# Variants of a minibinder against a bacterial Pleckstrin homology domain-containing protein

The target was a bacterial Pleckstrin homology domain-containing protein from Cytophagaceae.

Target sequence: MPEFNETQRFTQWWLWLILVGVWSSMVYSIMTAPPQTDSAVYVSFGIGILLPLLFWQMKLTTRITEEGIYVRFFPFHFKEKFFAWDTLSASYVRTYSPLMEYGGWGIKYSFKGNGLVYNTAGNVGLQLYFKEGDPVLIGTQKGEEIKQVLAALGQLNESVK

Starting binder sequence: DIEEYDEPQRKLKKELIKIFIKFIKKSVKKYKKAKKKLKKAKSGEEIKEVFKEFKQLRQELVNFFFYFYFILLKYFL

Predicted starting complex, target first:
Amino acid sequence: MPEFNETQRFTQWWLWLILVGVWSSMVYSIMTAPPQTDSAVYVSFGIGILLPLLFWQMKLTTRITEEGIYVRFFPFHFKEKFFAWDTLSASYVRTYSPLMEYGGWGIKYSFKGNGLVYNTAGNVGLQLYFKEGDPVLIGTQKGEEIKQVLAALGQLNESVK
Amino acid sequence: DIEEYDEPQRKLKKELIKIFIKFIKKSVKKYKKAKKKLKKAKSGEEIKEVFKEFKQLRQELVNFFFYFYFILLKYFL
Repeated sequence: MPEFNETQRFTQWWLWLILVGVWSSMVYSIMTAPPQTDSAVYVSFGIGILLPLLFWQMKLTTRITEEGIYVRFFPFHFKEKFFAWDTLSASYVRTYSPLMEYGGWGIKYSFKGNGLVYNTAGNVGLQLYFKEGDPVLIGTQKGEEIKQVLAALGQLNESVK
Repeated sequence: DIEEYDEPQRKLKKELIKIFIKFIKKSVKKYKKAKKKLKKAKSGEEIKEVFKEFKQLRQELVNFFFYFYFILLKYFL
């Protein structure tokens, strides 16, 4: 029984360098400067830990099964979203430009008719077109494995019906 | 494995790292200078002026923090 499962996180080293570096700079400022009771300092510390924690918790899970495709982008989705095969008009793996087509990474919607994307990194994704509704692209680091699973399920299909 | 997924992400990475490094170098230099002034301060007025410098440096850090987090939210959310 062919199945696919992938978990993706924000693991870009340069992103974490910046997140940790900014937080560490705040700590350094506190340790080396006279105490201040300014509310801006407290707000900055509170917001400063929330964003690294959010990026640490953000997780895109993709499951491909005989019934369809499950996707969840925690913490924005508590439950998996399900796309049944019979609701799709096309499903295939393609390269794409996250910034040009969708405006970035995460959960993005394109006004240009490209629909919705779920991604964390890279330029390869599983393109889904639906019989009704906007298309969805799911970013992946395992595009060749997805091709193999789609072919094994009889669902590798680049034609829009 | 050089992290060249696509040109836009590579450009964003380079720009953000450049801005981050420039700010850190400038900030560290200012903090070291202010710390030396505090060690040399002999009067209460001189100490007050150095504390004012530290307050200004903290505000610069807070402003920089919001700038970076805004950019991250724009492109990564």

All structures, and all gains, losses and neutral effects, were computed rather than measured.

## L72K

The predicted affinity of the L72K variant came out behind that of the starting design, the initial incumbent. L72, in the binder's second helix, had rested against target L15, L19 and L51. The variant could not be placed reliably, probably because a charged amine is costly to bury among leucines, and L72 was retained.

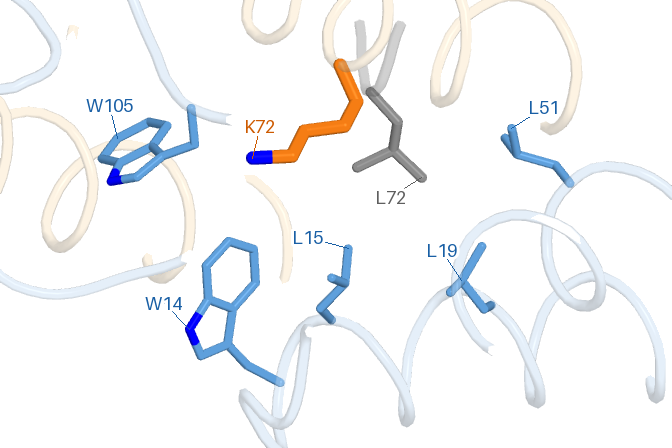
L72K overlaid on the earlier pose, with the old side chain in gray, the new in orange, and target residues including L15, L19 and L51 in blue. Each close-up shows one of several predicted models, with close polar atoms joined by dashes; only those that persist from model to model count as bonds in the text.

## F54M+Y69L

F54M+Y69L was predicted to be neutral for binding and was not kept. In the second helix, M54 preserved the contact with target P34 but lost A33. Y69 had touched target V22, G48, L51 and P52 and hydrogen-bonded to the G48 backbone, whereas L69 met only I47 and L51. New packing elsewhere, including binder L12 on target L99, may have compensated.

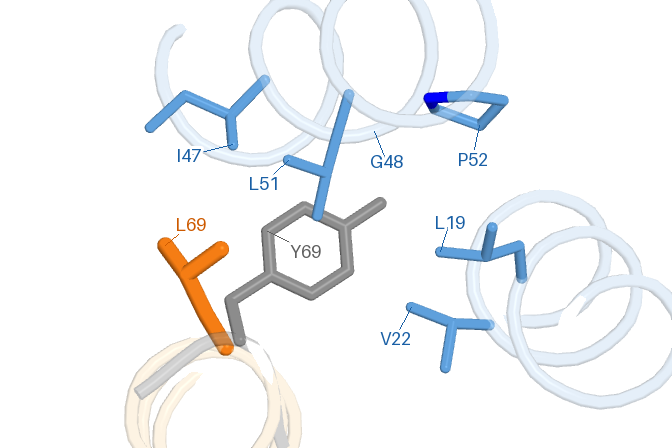
Y69L beside target V22, I47, G48, L51 and P52.

## R58P+F76I

With R58P+F76I, modelled binding deteriorated sharply, and the incumbent stood. In the second helix, R58 had hydrogen-bonded to the backbone of target P34, while F76 had nestled among target F10, W14, F55 and W105. No dependable pose emerged. Proline may have disrupted the helix and isoleucine may have underfilled the aromatic pocket, but their effects were not separated.

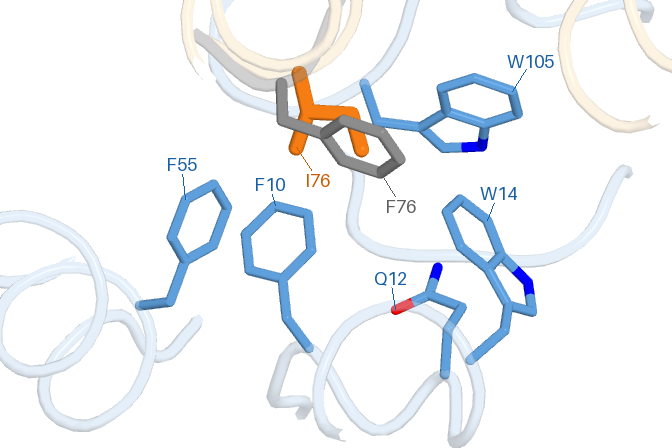
F76I among target F10, W14, F55 and W105.

## D6F+L77Y

The computed outcome for D6F+L77Y was a large loss against the incumbent, and both mutations were discarded. D6, in the binder's N-terminal loop, had only grazed target P98. The terminal L77 had leaned on target F76 and shared a backbone hydrogen bond with W105. A bulkier tyrosine might have disturbed that pairing, although the variant's pose was uncertain and D6F could also have contributed.

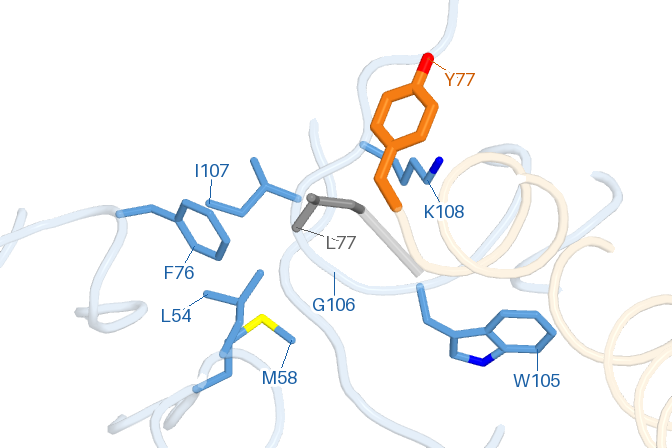
L77Y overlaid on the earlier pose, near target M58, F76 and W105.

## D6S

In predicted affinity, D6S came out even with the incumbent and was not adopted. This loop position exchanged a glancing contact with target P98 for one with N123, consistent with a peripheral site where either small polar residue could serve.

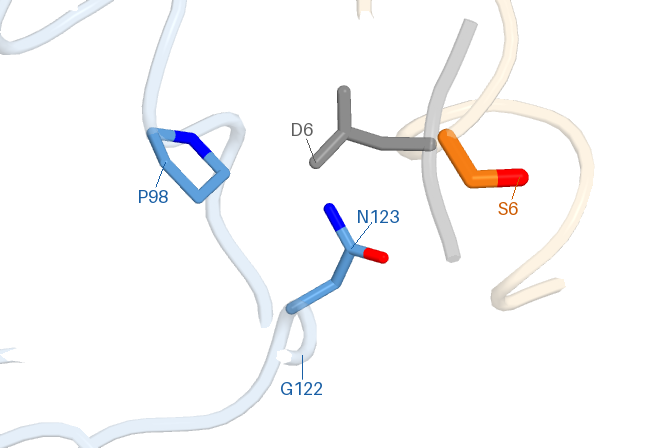
D6S near target P98, G122 and N123.

## P8W+K13Y+I17Y

P8W+K13Y+I17Y was estimated to be detrimental to binding and was set aside. In the first helix, P8 had contacted target L99, K13 target W14, and I17 target W13 and W14. Three added aromatic side chains may have crowded this face, but without a reliable pose or single variants, none could be blamed individually.

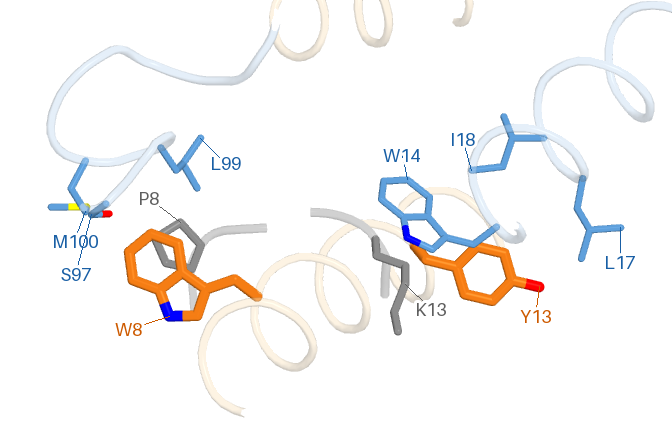
P8W and K13Y with target W14, L17, I18, L99 and M100.

## L61Q

With L61Q, predicted binding improved greatly, and the variant became the incumbent. L61, in the second helix, had lain against target S25 and M26. Glutamine kept both contacts and added a hydrogen bond to S25, although binder R58 lost its bond to target P34. The gain plausibly came from giving the serine a polar partner without sacrificing packing.

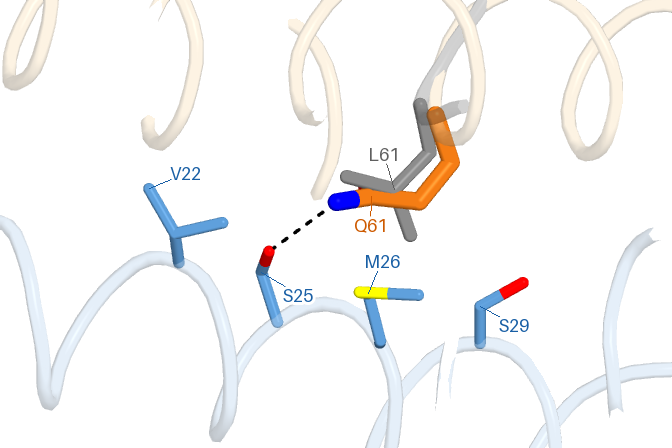
L61Q beside target V22, S25, M26 and S29.

## D6K

The modelled outcome for D6K was a wash, so aspartate stayed. In the new incumbent, D6 hydrogen-bonded to target S97, whereas lysine merely brushed N123. Neighbouring binder Y5 gained contacts with target T95, Y96 and S97, suggesting that the loop could absorb a charge reversal by rearranging.

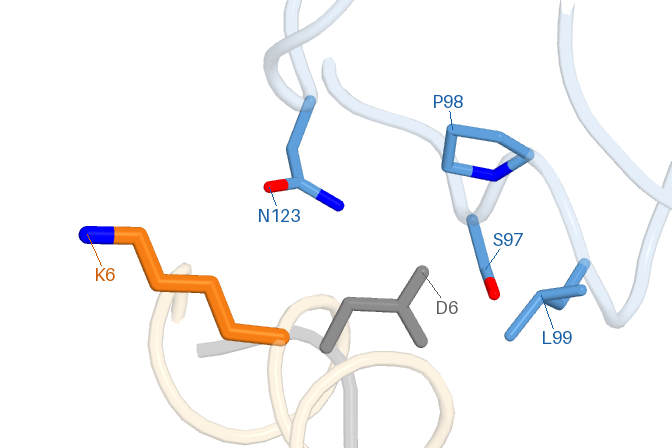
D6K near target S97, P98, L99 and N123.

## F20L

The computed affinity of F20L came out ahead of the incumbent's, and the mutation was carried forward. F20, in the first helix, had covered target G21 and V22, and leucine reached I18 as well. The smaller, branched side chain may have fitted this nonpolar helical surface better than a flat ring. Binder Q9 also gained contact with target W14, and Q61 with target S29.

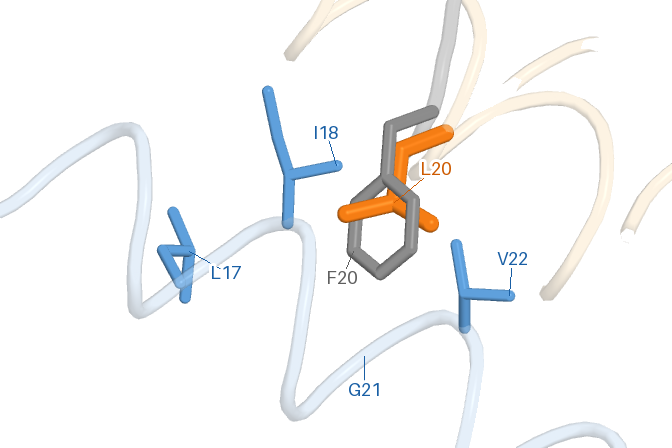
F20L against target L17, I18, G21 and V22.

## Q9E+F68M

Q9E+F68M was predicted to benefit binding, and both mutations entered the incumbent. In the first helix, E9 kept glutamine's packing against target W14 and W105 and added a hydrogen bond to W14, whose indole NH is a natural partner for a carboxylate. In the second helix, M68 retained target V22 but lost I18. The new bond offered a plausible explanation, although neither mutation was tried alone.

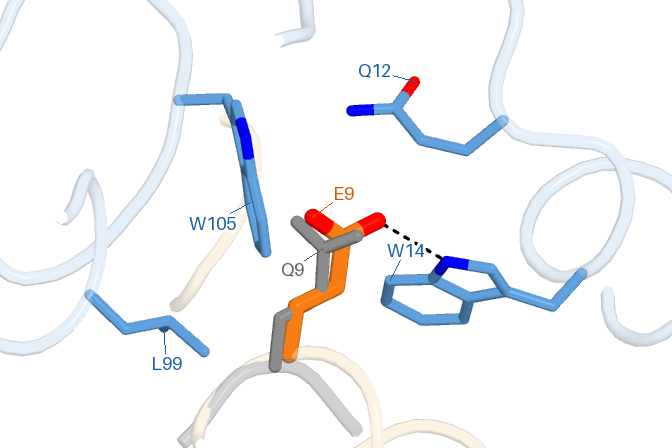
Q9E beside target Q12, W14, L99 and W105.

## K13A+Y31F

With K13A+Y31F, modelled binding held steady, and the incumbent was unchanged. In the first helix, A13 kept contact with target W14 but lost W13. F31 stayed against target Y28 and S29 but gave up T32 and the tyrosine's hydrogen bond to S29. Binder Y5 moved onto target W13 and W14, possibly offsetting these losses.

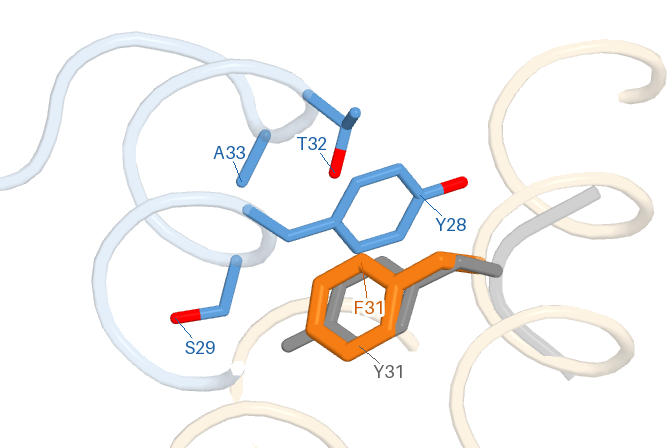
Y31F beside target Y28, S29, T32 and A33.

## K13A

The predicted outcome for K13A alone was neither gain nor loss, and it was not taken up here. Alanine again touched target W14 without W13, while binder Y5 shifted toward W13. Together with the preceding trial, this implied that the hydroxyl of binder Y31 contributed little.

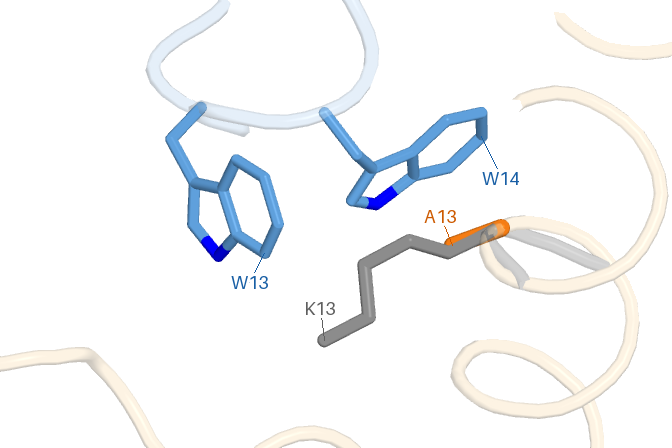
K13A next to target W13 and W14.

## K13R

The expected affinity of K13R came out level with that of the incumbent, which was retained. Like lysine, arginine lay against target W13 and W14. Cationic groups can interact favorably with aromatic rings, but the similar results for lysine, arginine and alanine suggested that charge mattered little here.

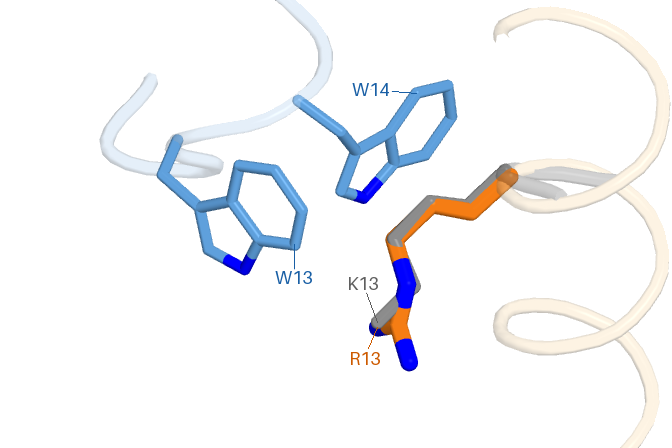
K13R next to target W13 and W14.

## Y5L

Y5L was computed to be neutral for binding and was not kept. Y5, in the N-terminal loop, had contacted target T95, Y96, S97 and N123, whereas leucine scarcely reached W14. Binder D6 regained a hydrogen bond to target S97, again suggesting that this loop's contacts were interchangeable.

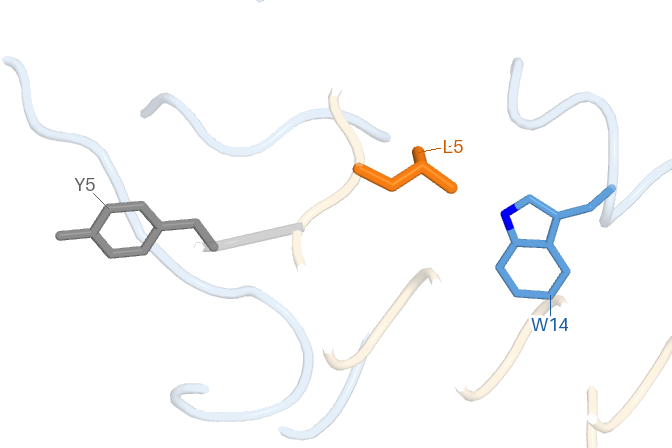
Y5L near target W14, with the old binder overlaid on the new pose.

## K13A+R58L+F65N

With K13A+R58L+F65N, predicted binding improved, and all three mutations were carried forward. A13 again kept only target W14. In the second helix, R58 had touched target Q36 and V41 and bonded to the P34 backbone, whereas leucine settled against S29, A33 and Q36. N65 traded phenylalanine's broad packing for a hydrogen bond to target S44 while retaining V22, and binder Q61 gained a bond to target S29. Since K13A alone had been neutral, the gain probably arose from R58L, F65N or their combination.

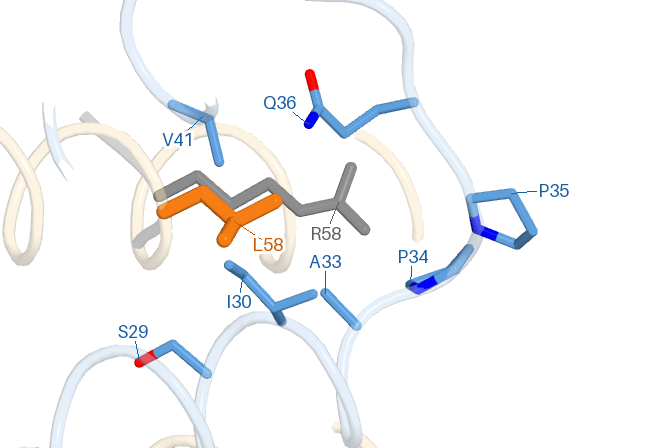
R58L among target S29, A33, P34, Q36 and V41.

## E9L

The modelled outcome for E9L, relative to the incumbent, was a loss, so glutamate remained. Leucine preserved this first-helix position's packing against target W14 and W105 but could not hydrogen-bond to W14. That supported a role for the polar interaction, although nearby contacts also disappeared, including that of binder L12 with target W14.

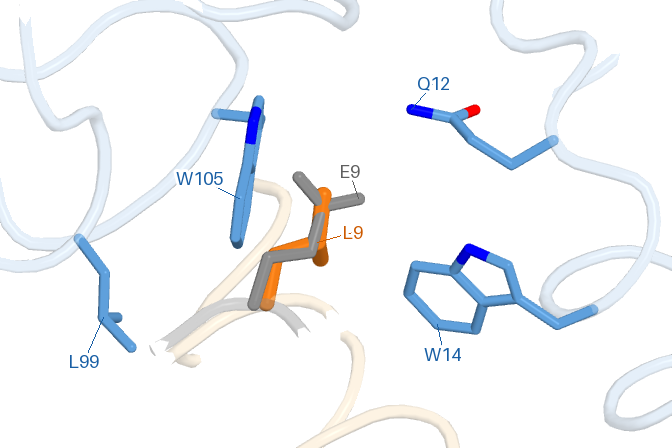
E9L beside target Q12, W14, L99 and W105.

## The resulting design and the target's preferences

The best design carried Q9E+K13A+F20L+R58L+L61Q+F65N+M68 in place of F68, and was predicted to bind far better than the start, with a confidently modelled interface.

Final binder sequence: DIEEYDEPERKLAKELIKILIKFIKKSVKKYKKAKKKLKKAKSGEEIKEVFKEFKQLLQEQVNFNFYMYFILLKYFL

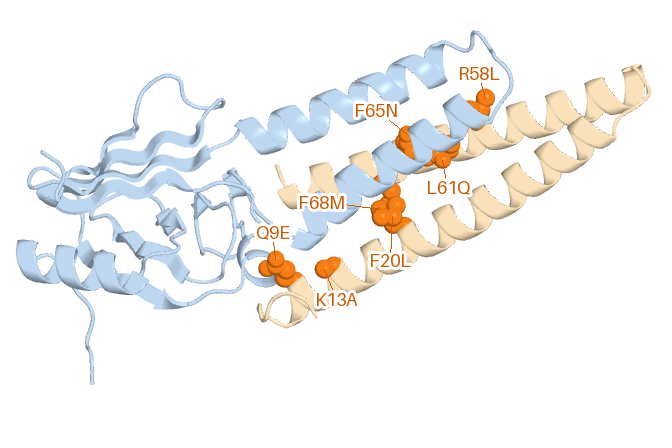
The whole final complex, with the target in pale blue, the binder in pale orange and side chains that differ from the start as orange spheres.

The predictions favored a largely hydrophobic binder face, with polar groups where the target offered partners. The clearest cases were glutamine at binder position 61, facing target S25 and S29, and glutamate at 9, facing target W14. Asparagine at 65, opposite target S44, and leucine at 58, beside target A33, were supported only jointly. Leucine suited positions 20 and 72 along the target's nonpolar helix, and methionine was accommodated at 68. At the binder's C-terminus, F76 filled an aromatic pocket while the backbones of Y75 and L77 paired with target W105.

Binder positions 5, 6, 13 and 31 tolerated some substitution without predicted benefit. The predictions disfavored lysine at 72 and leucine at 9. On the weaker evidence of combined mutations, they also argued against proline at 58 with isoleucine at 76, aromatic residues at both 6 and 77, and simultaneous aromatic substitutions at 8, 13 and 17.